# Changing a nanobody against a YCII-related protein

The starting design was a 126-residue nanobody aimed at a YCII-related domain-containing protein from Sphingomonadales. All structures and binding outcomes here came from computation, and none was confirmed by measurement.

Target sequence (possibly one domain of the protein): MTQKLFAIVAHDNPGGSAARKQYRDGHLDHFRQIASSIAVAGPLIDGNGDSAGSLIIVKADSARAALQLLDGDPFVSKGVWSEFDVKAFKAASGEWV

Starting nanobody: QVQLQESGGGLVQAGGSLRLSCAASGGISSIRIIAWFRQAPGKAREFAAGIYVDVGETDYEDSVKGRFTISRDNAKNTMYLQMNSLKPEDTAVYYCAAGKIRRGPGTLGPSQFAYWGKGTQVTVSS

Backbone model:
């Protein structure tokens, strides 16, 4: 692999489920713009079946470059996501859907 | 709460070296970024160097790349900034900062950091 992978967990603010619906189209537009950098992404679901965050695995040269991919997303600017965790990721097993 | 304490500042001739230390204590398990900022007279506080804690990656402001090295000793909860080939332009108060990754997650501005040391003066004479 010539490019590293990073797993980003984006955590929703309280009230994030409603805000997700409001800004969904802009969020999807942003993800289309960065699609070549995304290995897999999707919402994280809580015990009630509601979205509580997102798992976003991206190709990037550094953790900062990975996080910068998200800076243009309305989920950042409109406060759907409050906090982020980032870890280096190595794809070892599994099949993506 | 997280407490941060800097040491190691001082007066040095251009071309010289200094090593700054930042000791951390308190509830440090929630910290995701640790960084050095600097504030020159009459200027805004600006990012100089940082570490993304969970990945161990370092990042540097362009004007210090190759001259400054940030590192940490997890056993001592201490961050270091080794500053080599110092220039008069490096004269500033240097602040240790710590925080989570929030708002503008790829942006390393001072508003992103919740915890700050009191600063240590670095003066580089020509």

Numbering is sequential along each chain and follows no antibody scheme. Below, Phe6 and residues 62 to 88 belong to the target, and all others to the nanobody.

The nanobody sat across a helical region and a strand. In CDR3, Ile101 and Pro105 rested on the target's Leu67 and Phe84, while the Gly106 backbone hydrogen-bonded to Arg64 and Asp71. In CDR2, Tyr52 lay against Arg64 and Leu67. Salt bridges joined Arg32 to Asp85, Asp54 to Lys87, Asp59 to Arg64 and Lys100 to Glu83.

Each mutant was built on the running best and compared with it.

## Isoleucine 34 to methionine, glycine 104 to threonine

Engineered into the starting design, Met34 and Thr104 were predicted to loosen binding greatly. Ile34 in CDR1 had made no lasting target contact, and Gly104 in CDR3 had only grazed Asp71 and Val76. The mutant could not be placed reliably on the target, and either change could have been responsible.

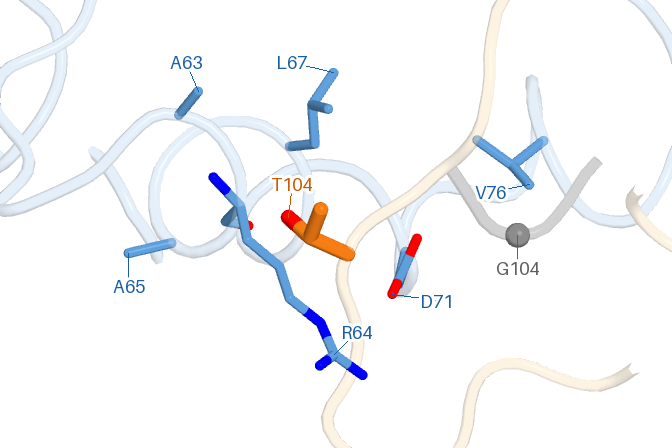
Glycine 104 to threonine, overlaid on the earlier pose near Asp71 and Val76, with the old side chain gray, the new one orange and target residues blue. Only one of the repeated predictions is pictured each time, with dashes for its possible hydrogen bonds; the text follows the consensus of the predictions, so the two can differ.

## Tyrosine 52 to glutamate

With glutamate at 52, the mutant was expected to bind far less well than the running best. Tyrosine had leaned on the target's Arg64 and Leu67, and no dependable pose remained without it. Glutamate might seem a good partner for arginine, but a charge probably made a poor substitute for a ring beside leucine.

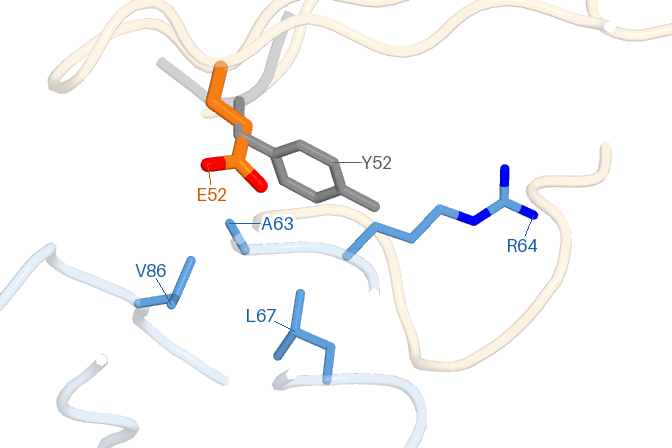
Tyrosine 52 to glutamate, overlaid on the earlier pose near Arg64 and Leu67.

## Glycine 104 to lysine, threonine 107 to lysine

With both lysines in place, predicted affinity fell sharply. The original CDR3 residues had each brushed the target's Asp71, with Thr107 also near Arg64. The mutant's position was uncertain, so the nearby acid was evidently not enough to accommodate this pair of long, positive side chains.

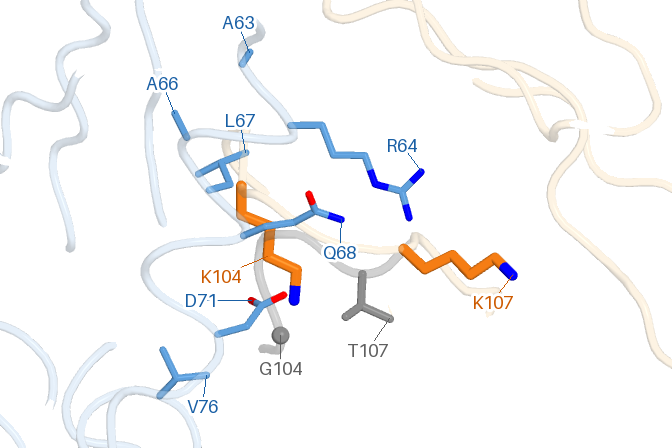
Lysines at 104 and 107, overlaid on the earlier pose near Arg64, Asp71 and Val76.

## Aspartate 59 to threonine

Introducing threonine at 59 tightened modelled binding. The aspartate's salt bridge to the target's Arg64 gave way to a hydrogen bond and close packing. Threonine offers both a hydroxyl and a methyl group, which may suit an arginine's polar tip and hydrocarbon stem. Nearby, Glu57 gained a hydrogen bond to the Arg64 backbone and left Phe6. This mutant became the running best.

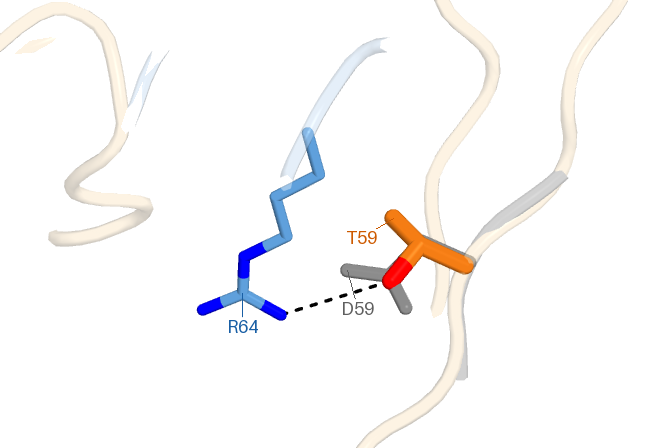
Aspartate 59 to threonine beside the target's Arg64.

## Isoleucine 101 to methionine, arginine 102 to glycine, proline 105 to leucine, leucine 108 to alanine

Given these CDR3 changes, the running best was predicted to remain much the better binder. Ile101 and Pro105 had covered the target's Leu67 and Phe84, Leu108 had rested on Arg64, and Arg102 had skimmed the strand. No credible pose emerged, perhaps because so much hydrophobic surface was reshaped at once.

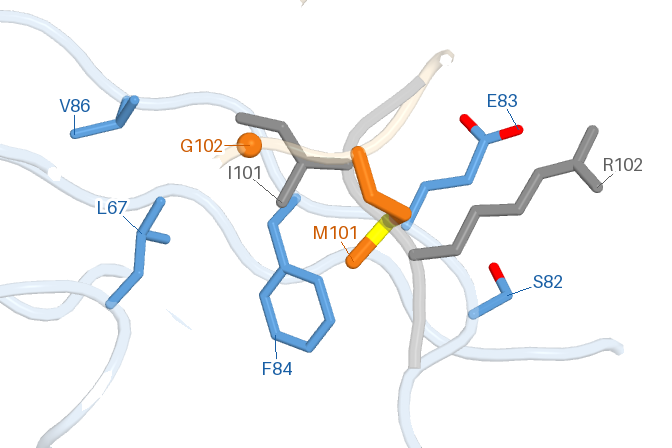
Methionine 101 and glycine 102, overlaid on the earlier pose near Leu67 and Phe84.

## Lysine 100 to arginine

With arginine at 100, computed affinity stayed about level. Both side chains lay against the target's Glu83 and formed a salt bridge with it, suggesting that either positive residue served. Elsewhere, Arg103 lost a hydrogen bond to the Ser77 backbone. The running best kept its lysine.

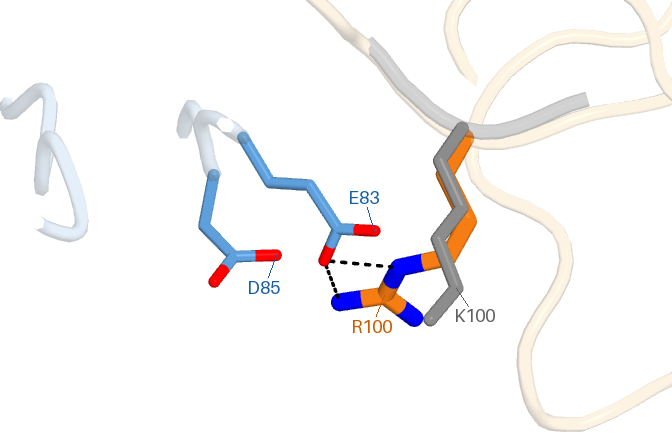
Lysine 100 to arginine beside Glu83 and Asp85.

## Glycine 104 to proline

Placed in the running best, Pro104 was predicted to weaken binding severely. Glycine's faint contact with the target's Asp71 and Val76 does not explain why the mutant lacked a reliable pose. Proline restricts the backbone, and the loop as it then stood may not have accommodated that.

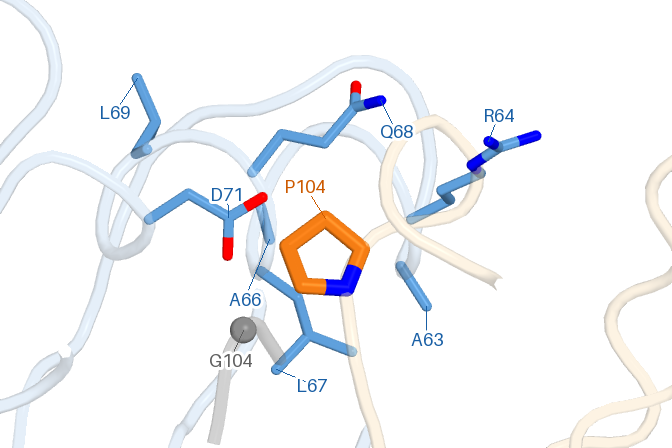
Glycine 104 to proline, overlaid on the earlier pose near Leu67 and Asp71.

## Arginine 32 to histidine, proline 105 to isoleucine, threonine 107 to asparagine, leucine 108 to phenylalanine

This mutant was expected to fall far short of the running best. His32 replaced the salt bridge to the target's Asp85 with hydrogen bonds to Asp85 and the Phe84 backbone. Ile105 reached Leu70 but left Val76, while Phe108 stayed on Arg64. Asn107 lacked threonine's hydrogen bond to Asp71, and Gly106 lost its own. New contacts, including an Arg102 salt bridge to Glu83, apparently did not compensate.

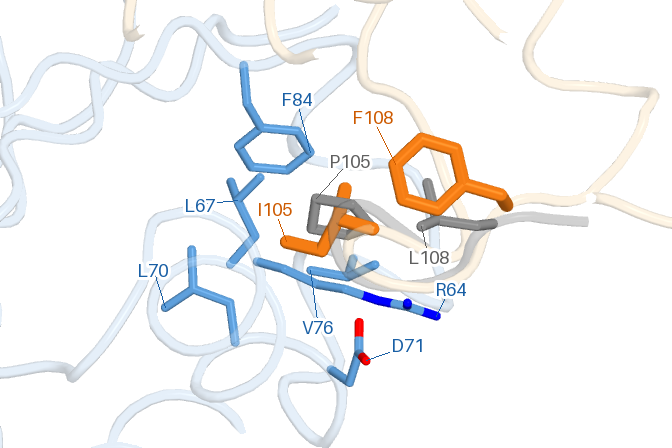
Isoleucine 105 and phenylalanine 108 among Arg64, Leu67, Leu70 and Phe84.

## Tyrosine 52 to leucine, isoleucine 101 to glycine

With Leu52 and Gly101, predicted affinity dropped steeply. Tyr52 had covered the target's Ala63, Arg64 and Leu67, and Ile101 had met Leu67 and Phe84. Shrinking both plausibly uncovered Leu67, although the pose was too uncertain to show this.

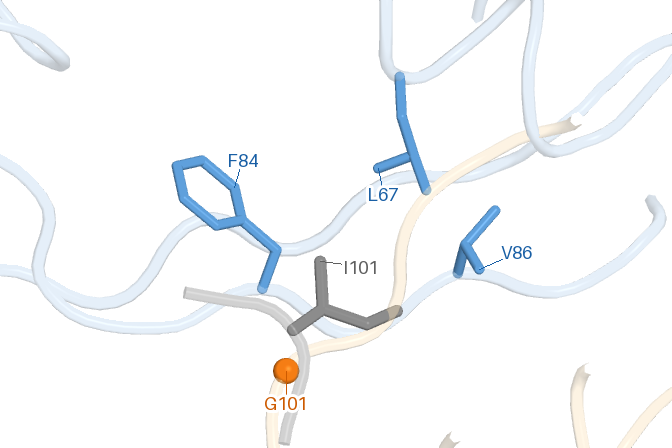
Isoleucine 101 to glycine in the double mutant, overlaid on the earlier pose near Leu67 and Phe84.

## Isoleucine 101 to glycine

Built into the running best alone, Gly101 was predicted to loosen binding greatly. Again there was no trustworthy pose. Glycine could in principle keep the backbone hydrogen bond to the target's Phe84, so the likely losses were isoleucine's hydrophobic bulk and its steadying effect on the loop.

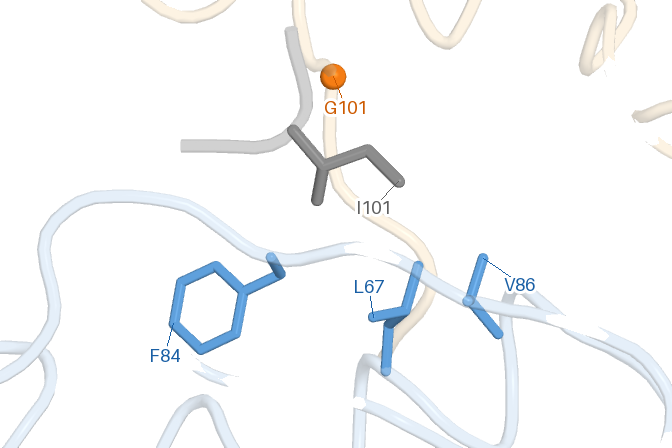
Isoleucine 101 to glycine, overlaid on the earlier pose near Leu67, Phe84 and Val86.

## Arginine 103 to lysine

With lysine at 103, the mutant roughly matched the running best in predicted binding. Arginine had rested on the target's Val76 and hydrogen-bonded to the Ser77 backbone, whereas lysine only grazed Val76, Ser82 and Phe84. The arginine's contacts therefore seemed dispensable, though the change was not kept.

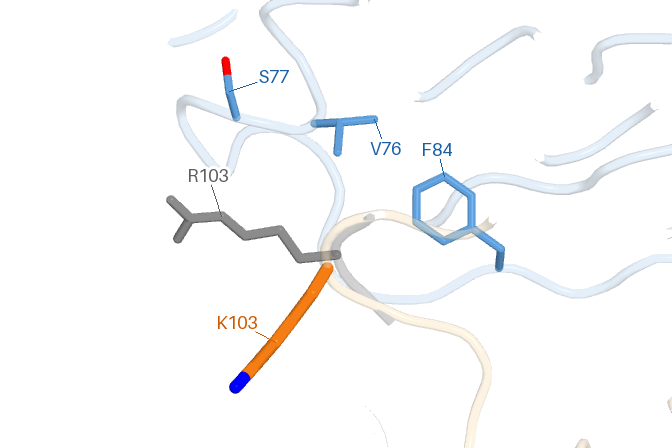
Arginine 103 to lysine near Val76, Ser77 and Phe84.

## Aspartate 54 to lysine, lysine 100 to histidine, arginine 102 to histidine, leucine 108 to phenylalanine

Under these changes, expected affinity fell a long way, and no convincing pose survived. Asp54 had sat near the target's Asp85 but paired with Lys87, so lysine risked trading one repulsion for another. Histidine, mostly uncharged, was also unlikely to preserve Lys100's salt bridge to Glu83. The roles of His102 and Phe108 could not be separated out.

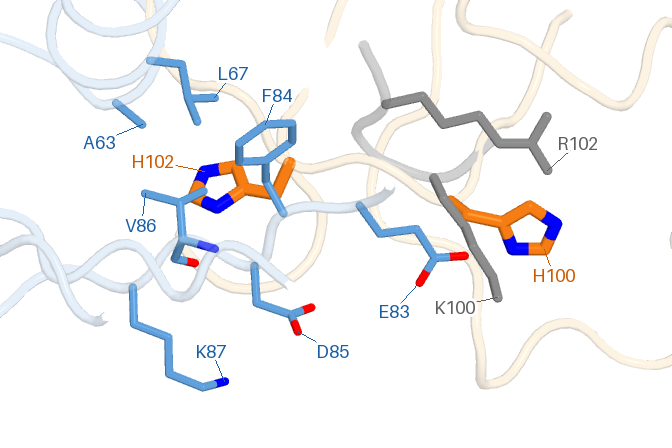
Histidines at 100 and 102, overlaid on the earlier pose near Glu83, Phe84 and Asp85.

## Arginine 32 to lysine, arginine 103 to glycine

Engineered into the running best, Lys32 and Gly103 tightened predicted binding. Lys32 in CDR1 kept the salt bridge to the target's Asp85, while Gly103 gave up arginine's hold on Val76 and Ser77. Arg102 settled against Glu83 and Glu57 returned to Phe6, but Asp54's salt bridge and Glu57's bond to Arg64 dropped out. These contacts do not clearly explain the gain, though glycine may have relaxed the loop. Both changes were carried forward.

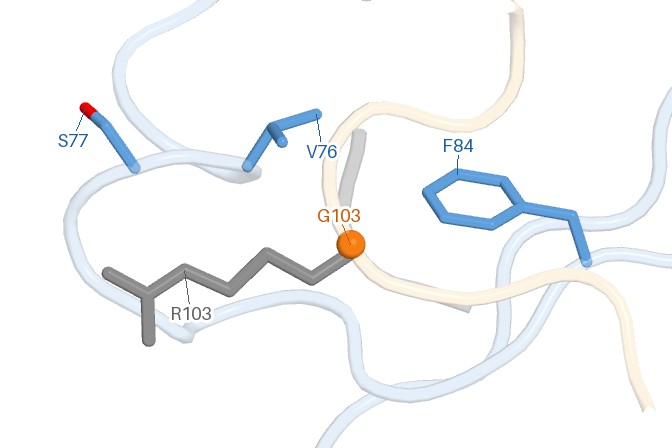
Arginine 103 to glycine near Val76, Ser77 and Phe84.

## Tyrosine 52 to phenylalanine, lysine 100 to arginine, glycine 104 to proline, serine 111 to asparagine

With this set, the mutant was predicted to outperform the running best. Phe52 kept tyrosine's contacts with the target's Ala63, Arg64 and Leu67, and Arg100 bridged to Asp85 as well as Glu83. Pro104 pressed against Asp71 and Val76, and the Thr107 backbone gained a hydrogen bond to Arg64. Position 111 remained without steady contact.

Proline 104 had fared badly before, so its surroundings evidently mattered, possibly through the new glycine next door. No single change could be credited, and all four entered the running best.

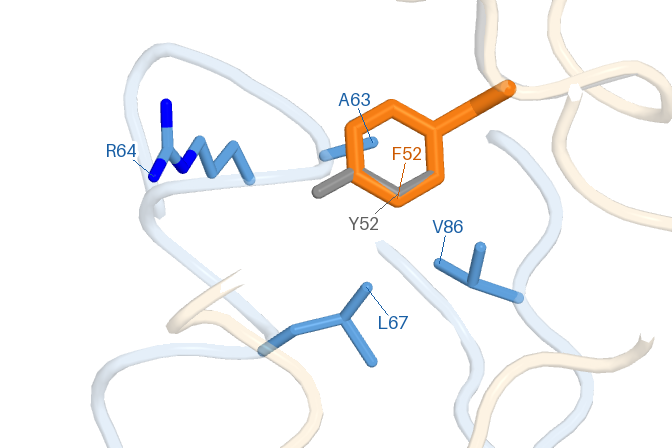
Tyrosine 52 to phenylalanine beside Ala63, Arg64 and Leu67.

## Aspartate 54 to methionine, glycine 103 to leucine, glycine 106 to histidine, leucine 108 to tyrosine

With these substitutions, computed affinity decreased sharply, and the binding position became uncertain. Gly106 had brought its backbone within hydrogen-bonding reach of the target's Arg64 and Asp71, where histidine may not have fitted. The mutant also added bulk at 103 and 108 and removed the acid paired with Lys87.

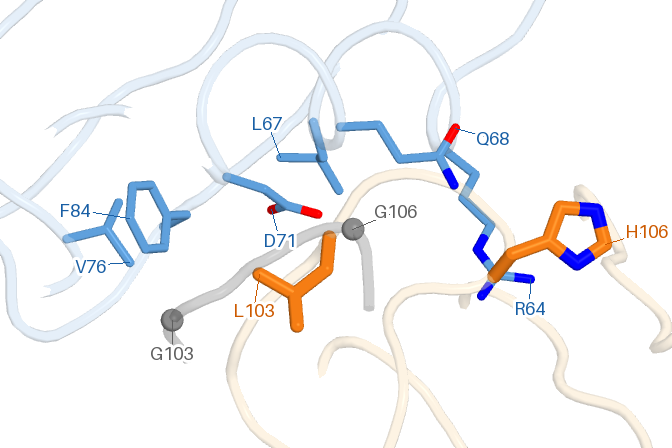
Histidine 106 and leucine 103, overlaid on the earlier pose near Arg64, Asp71 and Val76.

## Arginine 100 to tryptophan, isoleucine 101 to phenylalanine, glycine 103 to tyrosine, leucine 108 to histidine

Adding these rings to CDR3 was predicted to loosen binding drastically. Tryptophan could not replace Arg100's salt bridges to the target's Glu83 and Asp85, and the other rings may have crowded the loop near Phe84 and Arg64. Without a dependable pose, that remained an inference.

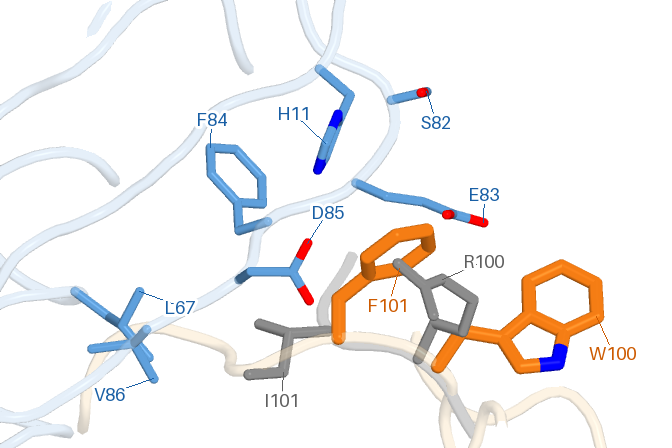
Phenylalanine 101 and tryptophan 100, overlaid on the earlier pose near Leu67, Glu83, Phe84 and Asp85.

## Aspartate 54 to serine, arginine 100 to asparagine, proline 104 to glycine, proline 105 to leucine

Against this mutant, the running best was expected to bind far better. Ser54 and Asn100 exchanged salt bridges for hydrogen bonds to the target's Val86 backbone and Glu83. Gly104 made only faint contact, and Leu105 shifted from Val76 toward Leu70, bonding to Asp71 through its backbone. Thr107 lost its hydrogen bonds to Arg64 and Asp71, perhaps because the prolines had held the loop in shape.

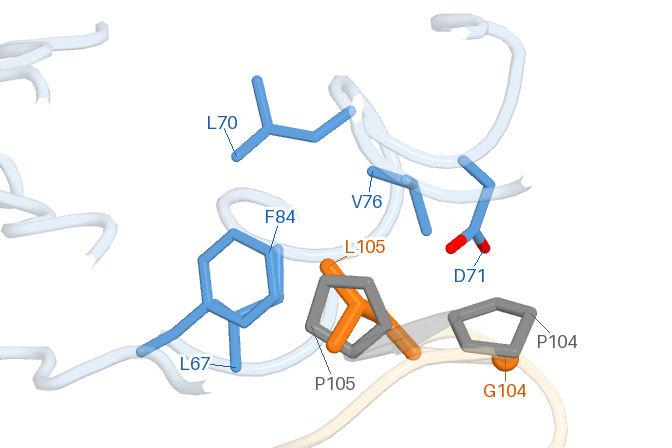
Leucine 105 and glycine 104 among Leu67, Leu70, Asp71 and Val76.

## Lysine 32 to arginine, phenylalanine 52 to tyrosine, glycine 103 to leucine, proline 104 to threonine

With these changes, predicted affinity fell steeply, and no reliable pose was found. Arg32 and Tyr52 had both been tolerated earlier, which cast suspicion on the CDR3 pair. Leu103 and Thr104 replaced the glycine and proline facing the target's Val76, but neither was tested alone.

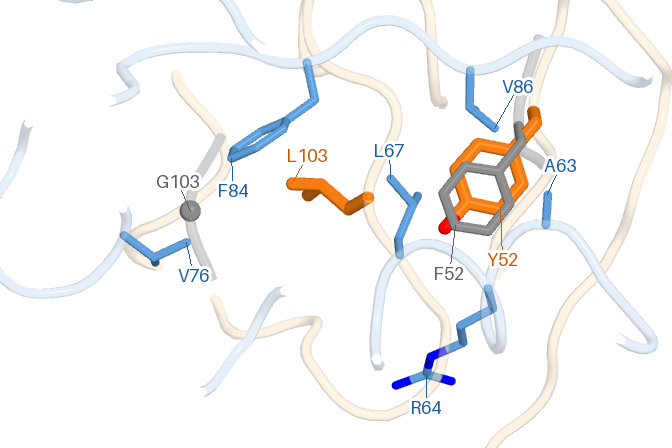
Tyrosine 52 and leucine 103, overlaid on the earlier pose near Arg64, Leu67 and Val76.

## What this target wants from a binder

The overall best carried Lys32, Phe52, Thr59, Arg100, Gly103, Pro104 and Asn111. It was predicted to bind far better than the starting design, with a confidently modelled interface.

Final nanobody: QVQLQESGGGLVQAGGSLRLSCAASGGISSIKIIAWFRQAPGKAREFAAGIFVDVGETTYEDSVKGRFTISRDNAKNTMYLQMNSLKPEDTAVYYCAAGRIRGPPGTLGPNQFAYWGKGTQVTVSS

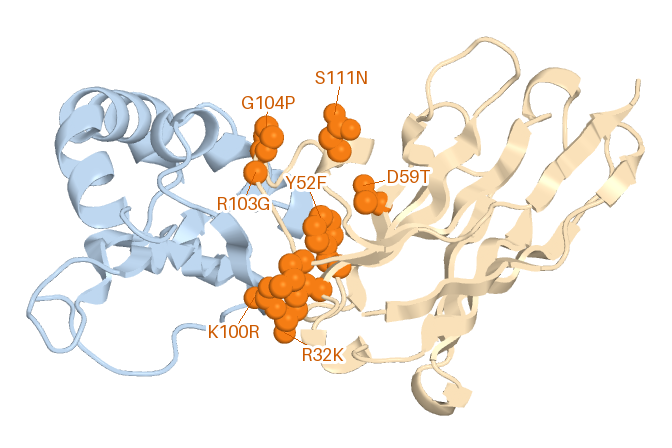
The final complex, with the target pale blue, the nanobody pale orange and side chains that differ from the start as orange spheres.

The predictions favored hydrophobic cover for the target's Leu67 and Phe84, supplied by an aromatic ring at 52, isoleucine at 101 and proline at 105. At Arg64, they preferred threonine to aspartate at 59, with Leu108 alongside. The best design also kept Gly106 and Thr107 hydrogen-bonded to Arg64 and Asp71, although the evidence for 105 to 108 came only from combined changes.

Along the strand, the predictions favored a positive residue at 100 facing Glu83 and Asp85, with Asp54 retained beside Lys87. Position 103 needed no side chain, and proline at 104 succeeded only in a design that also had Gly103.

The clearest things to avoid were glutamate at 52, glycine at 101 and proline at 104 without supporting changes. Combinations that crowded CDR3 with bulky residues or removed its salt bridges were also consistently predicted to bind much less well.